# Antibody contacts with a bacterial ATP-binding cassette domain

The target is a bacterial ATP-binding cassette domain-containing protein.

Target sequence: RSAMVFQHHNLFPHLTVLQNVIEGPVHAHGVPKAEAVARAEALIARVGLTEKRDAYPSELSGGQQQRVGIVRALALQPDLLLFDEPTSAL

Starting Fv, numbered sequentially along each chain (H: heavy, L: light; target residues carry no prefix): VH: QVQLEQSGAEVKKPGSSVKVSCKASGPGFTNHPMSWVRQAPGQGLEWMGRIFPLYGTTNYAQKFQGRVTFTADKSTATSYMELRSLKSEDTAVYYCARNSPILIIQSMEVWGLGTTVTVSS VL: DIVMTQSPLSLPVIPGEPASISCRSSQSLRLSESLILLDWYLQKPGQSPQLLIYLAVIQESGVPDRFSGSGSGTDFTLTISRVEAEDVGVYYCLQGDQYSPLTFGGGTKLEIK

The structures and binding effects described here are a model's predictions, plausible at best, and none has been measured.

## CDR-H3 and the light chain loops

Design 1 combines H:p.Ile102Arg with L:p.Ile58Leu and is predicted to bind far worse than the starting Fv, the initial baseline. H:Ile102 in CDR-H3 originally rests against Leu43, Arg46 and Leu80, and L:Ile58 in CDR-L2 against Val47, Arg67 and Ile70. The variant has no reliable placement on the target. A new positive charge beside Arg46 may be repelled, although the reshaped side chain at L:58 could also be responsible.

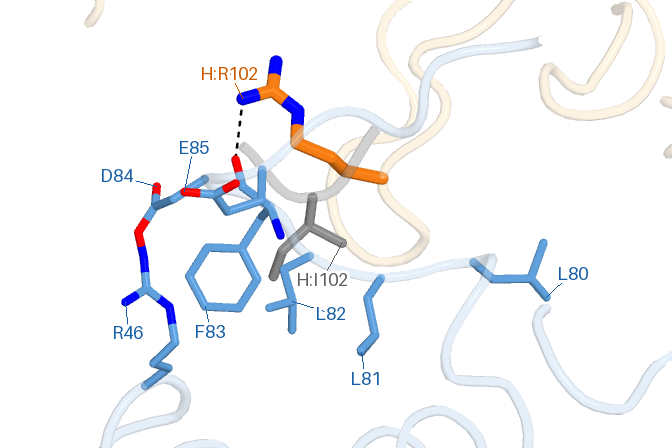
H:p.Ile102Arg near Arg46 and the Leu80–Glu85 stretch, with the old side chain in gray, the new one in orange and target residues in blue. Each close-up shows one of several predicted models, with close polar atoms joined by dashes; a bond that most other predictions lack is treated as absent in the text.

Design 2 carries L:p.Leu55Lys alone, which is predicted to be severely damaging. The original CDR-L2 leucine only grazes Ile70 and Leu74, yet without it the model cannot settle on a complex. These nonpolar helix residues probably offer nothing to offset the cost of stripping water from a lysine.

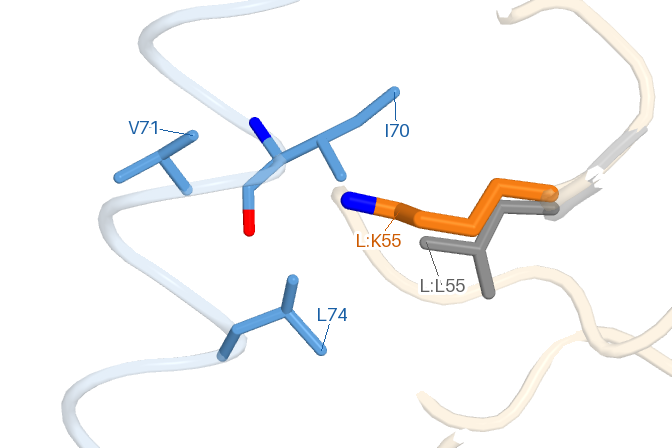
L:p.Leu55Lys, laid onto the earlier pose, beside Ile70, Val71 and Leu74.

In design 3, L:p.Leu31Tyr and L:p.Leu55Tyr together come out far behind in the prediction. The leucines they replace lightly touch Gln77 (from CDR-L1) and Ile70 and Leu74 (from CDR-L2). No credible pose remains. An aromatic ring may be too bulky at L:55, but this pair cannot establish that.

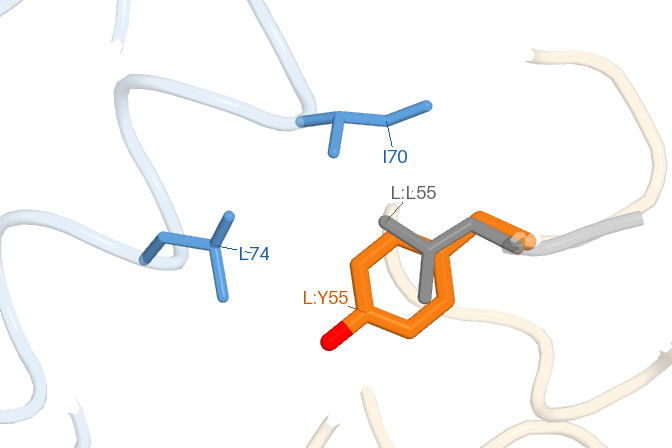
L:p.Leu55Tyr beside Ile70 and Leu74.

Design 4 introduces L:p.Tyr54Asp, L:p.Leu55Ile and L:p.Ile58Ser, and is predicted to be strongly deleterious. In the baseline, the framework residue L:Tyr54 hydrogen-bonds to the backbone of Arg46, while the other two cover the Val47 and Ile70 region. Aspartate has less reach than tyrosine, isoleucine branches differently from leucine, and serine offers little nonpolar surface. Any of these might explain why the binding mode becomes uncertain.

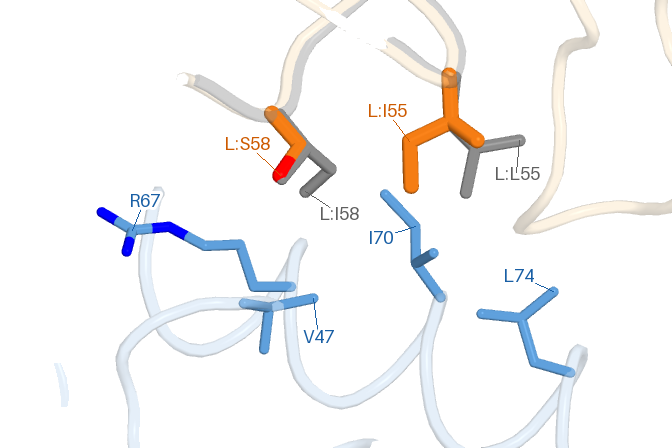
L:p.Ile58Ser and L:p.Leu55Ile, laid onto the earlier pose, with Val47, Arg67, Ile70 and Leu74.

Design 5, with L:p.Ser34Glu, is predicted to bind better. Where the CDR-L1 serine touches only Ile70, glutamate lies along Gly69, Ile70 and Ala73. Its longer carbon stem presumably covers more of this helix while leaving the charged tip exposed. This design becomes the baseline.

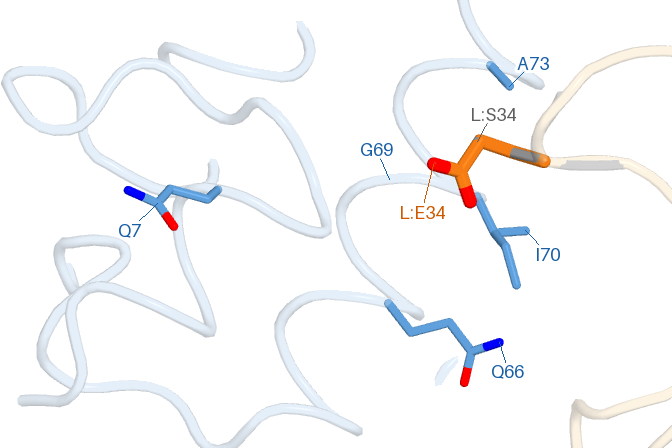
L:p.Ser34Glu with Gln7, Gln66, Gly69, Ile70 and Ala73.

## Arg46 and the heavy chain loops

Design 6 adds H:p.Asn31Arg, H:p.Ser100Phe and H:p.Pro101Asp, a combination predicted to be beneficial. In CDR-H3, H:Ser100 and H:Pro101 make only marginal contact with Arg46 in the baseline. Now phenylalanine packs against that arginine and aspartate forms a salt bridge with it, both chemically apt pairings. In CDR-H1, the asparagine's faint contacts with Asp84 and Glu85 give way to an arginine with no stable partner.

The pose also moves, bringing H:Tyr55 onto Pro86 while separating H:Ile102 from Leu80 and L:Ile58 from Arg67. No single mutation can be credited, and all three enter the baseline.

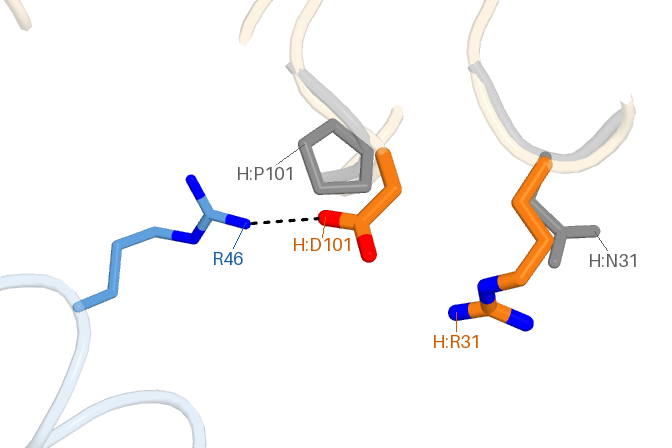
H:p.Pro101Asp and H:p.Asn31Arg with Arg46, the old binder laid onto the new pose.

Design 7 contains H:p.Thr57Met and comes out behind in the prediction. Neither residue at this CDR-H2 position holds a contact with the target. Elsewhere, H:Pro33 meets Leu82, H:Asp101 gains a backbone hydrogen bond to it, and L:Glu34 touches Ala73, while H:Tyr55 leaves Pro86. These changes do not clearly explain the decline.

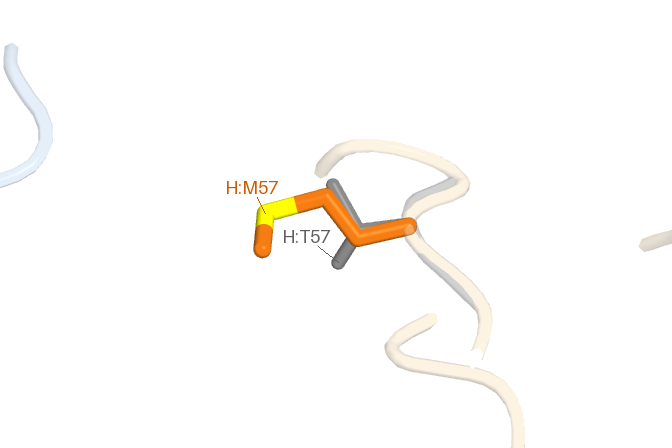
H:p.Thr57Met, the old binder laid onto the new pose, with no target residue close enough to draw.

Design 8 pairs H:p.Phe52Leu with L:p.Ile58Gly and is predicted to bind much worse. H:Phe52 in CDR-H2 has no persistent target contact in the baseline, whereas L:Ile58 sits against Ile70. Glycine removes that side chain and may loosen the loop, which could account for the lack of a dependable pose. A structural role for the phenylalanine is not excluded.

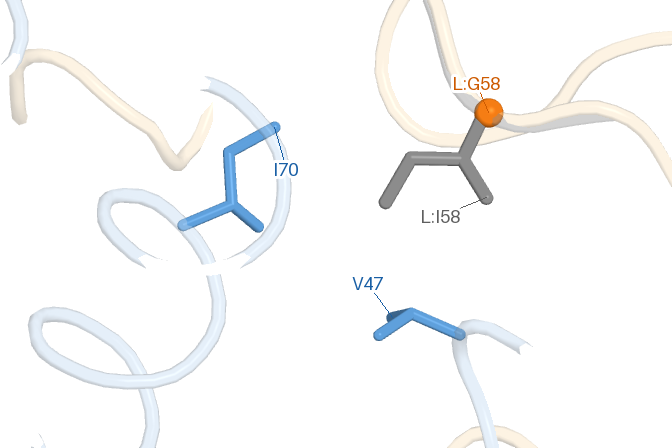
L:p.Ile58Gly, laid onto the earlier pose, near Val47 and Ile70.

For design 9, H:p.Tyr55Phe, H:p.Phe100Ser and L:p.Tyr99Asn are jointly predicted to be deleterious. The pose shifts, and the packing of H:55 on Pro86 and of H:100 on Arg46 disappears. L:99 in CDR-L3 engages the target in neither form. Losing two aromatic contacts is a plausible cause, though their shares are unknown.

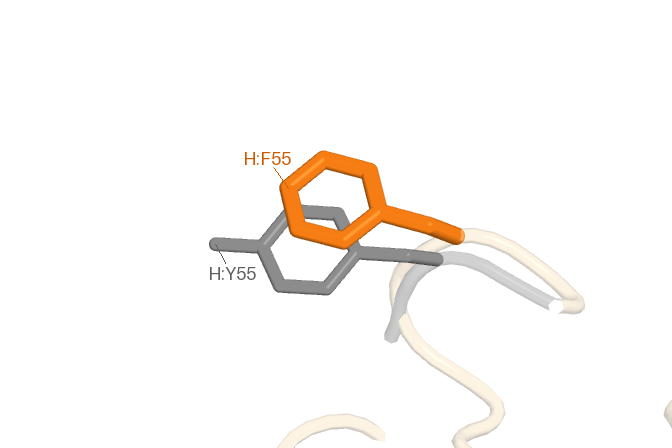
H:p.Tyr55Phe, the old binder laid onto the new pose, with no target residue within drawing range.

## The Gln77–Pro86 segment and its neighboring helix

Design 10 takes L:p.Leu31Tyr on its own, and the mutation is predicted to be neutral. The leucine has no steady partner in this baseline, while the longer, polar tyrosine hydrogen-bonds to Gln77. In the adjusted pose, L:Glu34 also reaches Ala73 and L:Ile58 reaches Arg67. The added contacts bring no net advantage, so design 6 remains the baseline. This tolerance suggests that L:Tyr55 was the main problem in design 3, although the baselines differ.

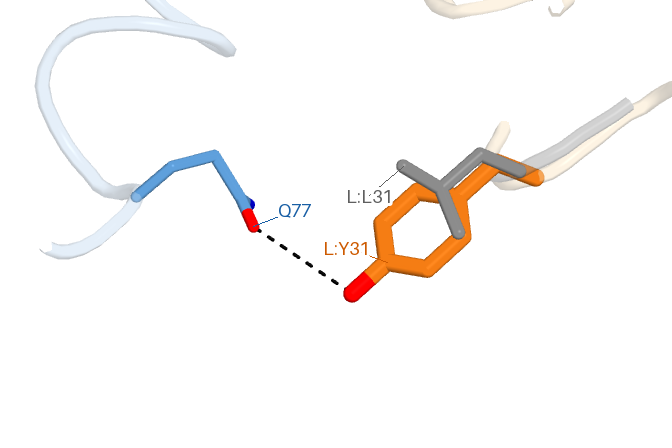
L:p.Leu31Tyr beside Gln77.

Design 11 brings together H:p.Arg50Phe, H:p.Gln106Asn and L:p.Leu55Ala, and falls far behind in the prediction. The two heavy chain residues, in CDR-H2 and CDR-H3, have no lasting target contacts beforehand, and L:Leu55 brushes Ile70 and Leu74. Again no trustworthy complex emerges. With lysine, tyrosine, isoleucine and alanine all appearing in such variants, L:55 may require the particular shape of leucine, though only lysine is tested alone.

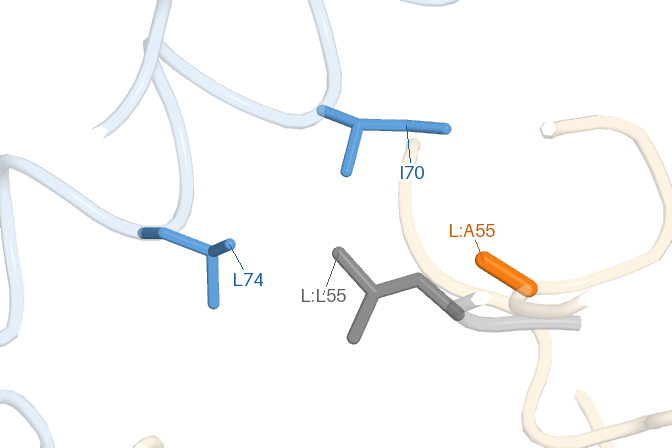
L:p.Leu55Ala beside Ile70 and Leu74.

Design 12 isolates H:p.Tyr55Phe, which is predicted to be highly damaging. Removing the hydroxyl from this CDR-H2 ring abolishes its contact with Pro86 and shifts the pose, with L:Glu34 now touching His8 and Ala73. The hydroxyl may help position the loop. The contacts do not explain why the penalty exceeds that of design 9, which includes the same mutation.

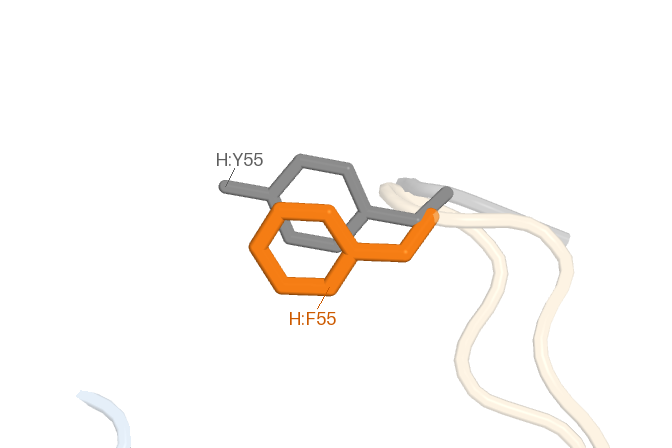
H:p.Tyr55Phe, the old binder laid onto the new pose, with no target residue near enough to show.

Design 13, comprising H:p.Ile105Met, L:p.Ile58Phe and L:p.Tyr99Asp, is predicted to bind far worse. The baseline isoleucines contact Leu74 (from CDR-H3) and Ile70 (from CDR-L2), while L:Tyr99 has no steady partner. The model finds no convincing arrangement for the variant. Flexible methionine or bulky phenylalanine may fit the helix poorly, but neither effect can be separated from that of the added charge.

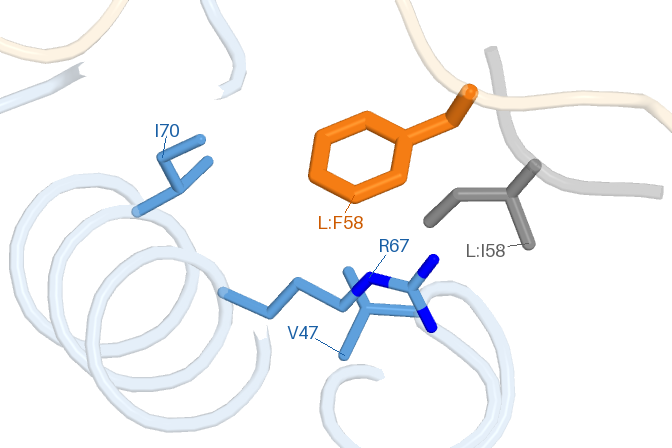
L:p.Ile58Phe with Val47, Arg67 and Ile70.

In design 14, H:p.Asn59Lys and L:p.Glu33Asp are predicted to be tolerated, without gain. H:59 in CDR-H2 lacks a stable contact either way, and the shorter acid in CDR-L1 gives up a glancing contact with His8. H:Tyr55 also loses Pro86, and L:Glu34 loses a salt bridge to Arg72 present in the baseline. Both interactions therefore seem dispensable, and losing Pro86 is unlikely to be the whole explanation for design 12. The baseline is unchanged.

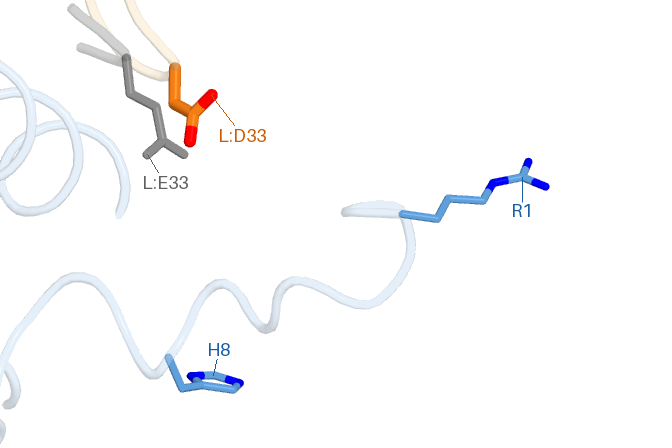
L:p.Glu33Asp near Arg1 and His8.

Design 15 joins H:p.Gly56Asp to L:p.Leu31Tyr and is predicted to be advantageous. Like the glycine before it, H:Asp56 in CDR-H2 makes no steady target contact, but L:Tyr31 packs against Gln77 and Leu80, which the leucine does not. As the pose shifts, H:Ile102 gains a backbone hydrogen bond with Leu82 and packs against Phe83, and H:Leu103 replaces H:Ile105 on Leu74. L:Glu34 parts from Ile70 and Arg72.

Because the tyrosine alone is neutral on the same baseline, the aspartate appears to contribute, alone or in concert with it, perhaps by restricting the conformation of CDR-H2. Both mutations are kept.

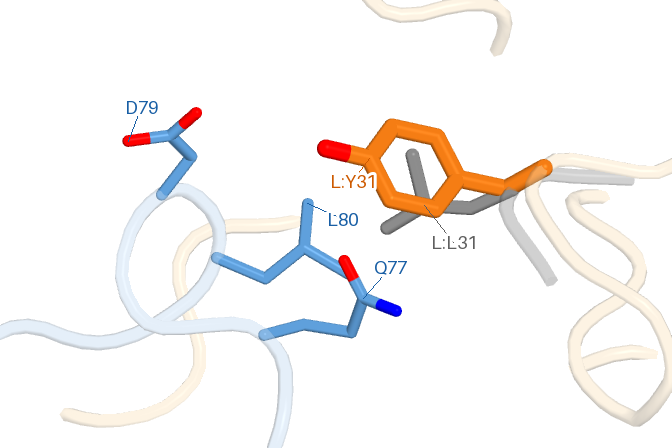
L:p.Leu31Tyr with Gln77, Asp79 and Leu80.

## The resulting interface

Design 15 is the best overall, with a confidently modelled interface and far better predicted binding than the starting Fv. It carries H:p.Asn31Arg, H:p.Gly56Asp, H:p.Ser100Phe, H:p.Pro101Asp, L:p.Leu31Tyr and L:p.Ser34Glu.

Final sequence: VH: QVQLEQSGAEVKKPGSSVKVSCKASGPGFTRHPMSWVRQAPGQGLEWMGRIFPLYDTTNYAQKFQGRVTFTADKSTATSYMELRSLKSEDTAVYYCARNFDILIIQSMEVWGLGTTVTVSS VL: DIVMTQSPLSLPVIPGEPASISCRSSQSLRYSEELILLDWYLQKPGQSPQLLIYLAVIQESGVPDRFSGSGSGTDFTLTISRVEAEDVGVYYCLQGDQYSPLTFGGGTKLEIK

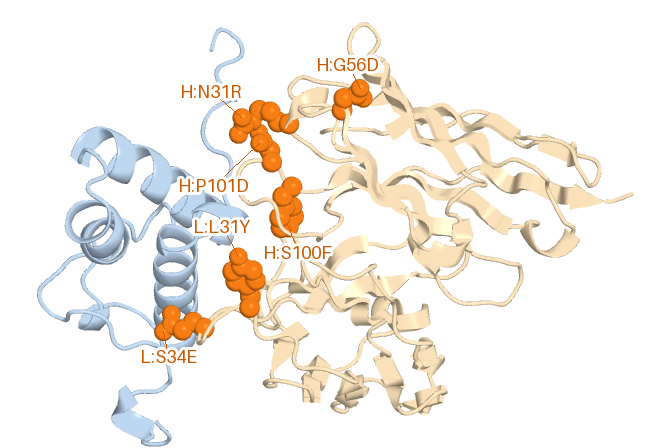
The whole final complex, with the target in pale blue, the binder in pale orange and side chains that differ from the start as orange spheres.

The predictions favor a binder that surrounds Arg46 with acidic and aromatic groups. In the best design, H:Glu109 and L:Glu60 supply salt bridges, H:Phe100 packs against it, and L:Tyr54 hydrogen-bonds to both its side chain and its backbone. The earlier salt bridge from H:Asp101 is no longer evident.

Along Leu80–Phe83, they favor hydrophobic residues that also pair backbone to backbone, as H:Ile102 does with Leu82 and H:Ile104 with Leu80. H:Ile105 and L:Tyr31 cover Leu80, H:Phe52 and H:Leu54 cover Leu82, and H:Arg31 bonds to the Leu82 backbone. The helix face of Ile70, Ala73 and Leu74 suits aliphatic side chains, here H:Leu103, L:Leu35, L:Leu55 and L:Ile58, with the longer L:Glu34 preferred to serine at its edge.

The clearest changes to avoid are lysine at L:55, phenylalanine at H:55 and methionine at H:57, each predicted to weaken binding on its own. Other replacements of L:Leu55, any of those tried at L:Ile58, and arginine at H:102 beside Arg46 are also disfavored, though on the weaker evidence of combined mutations.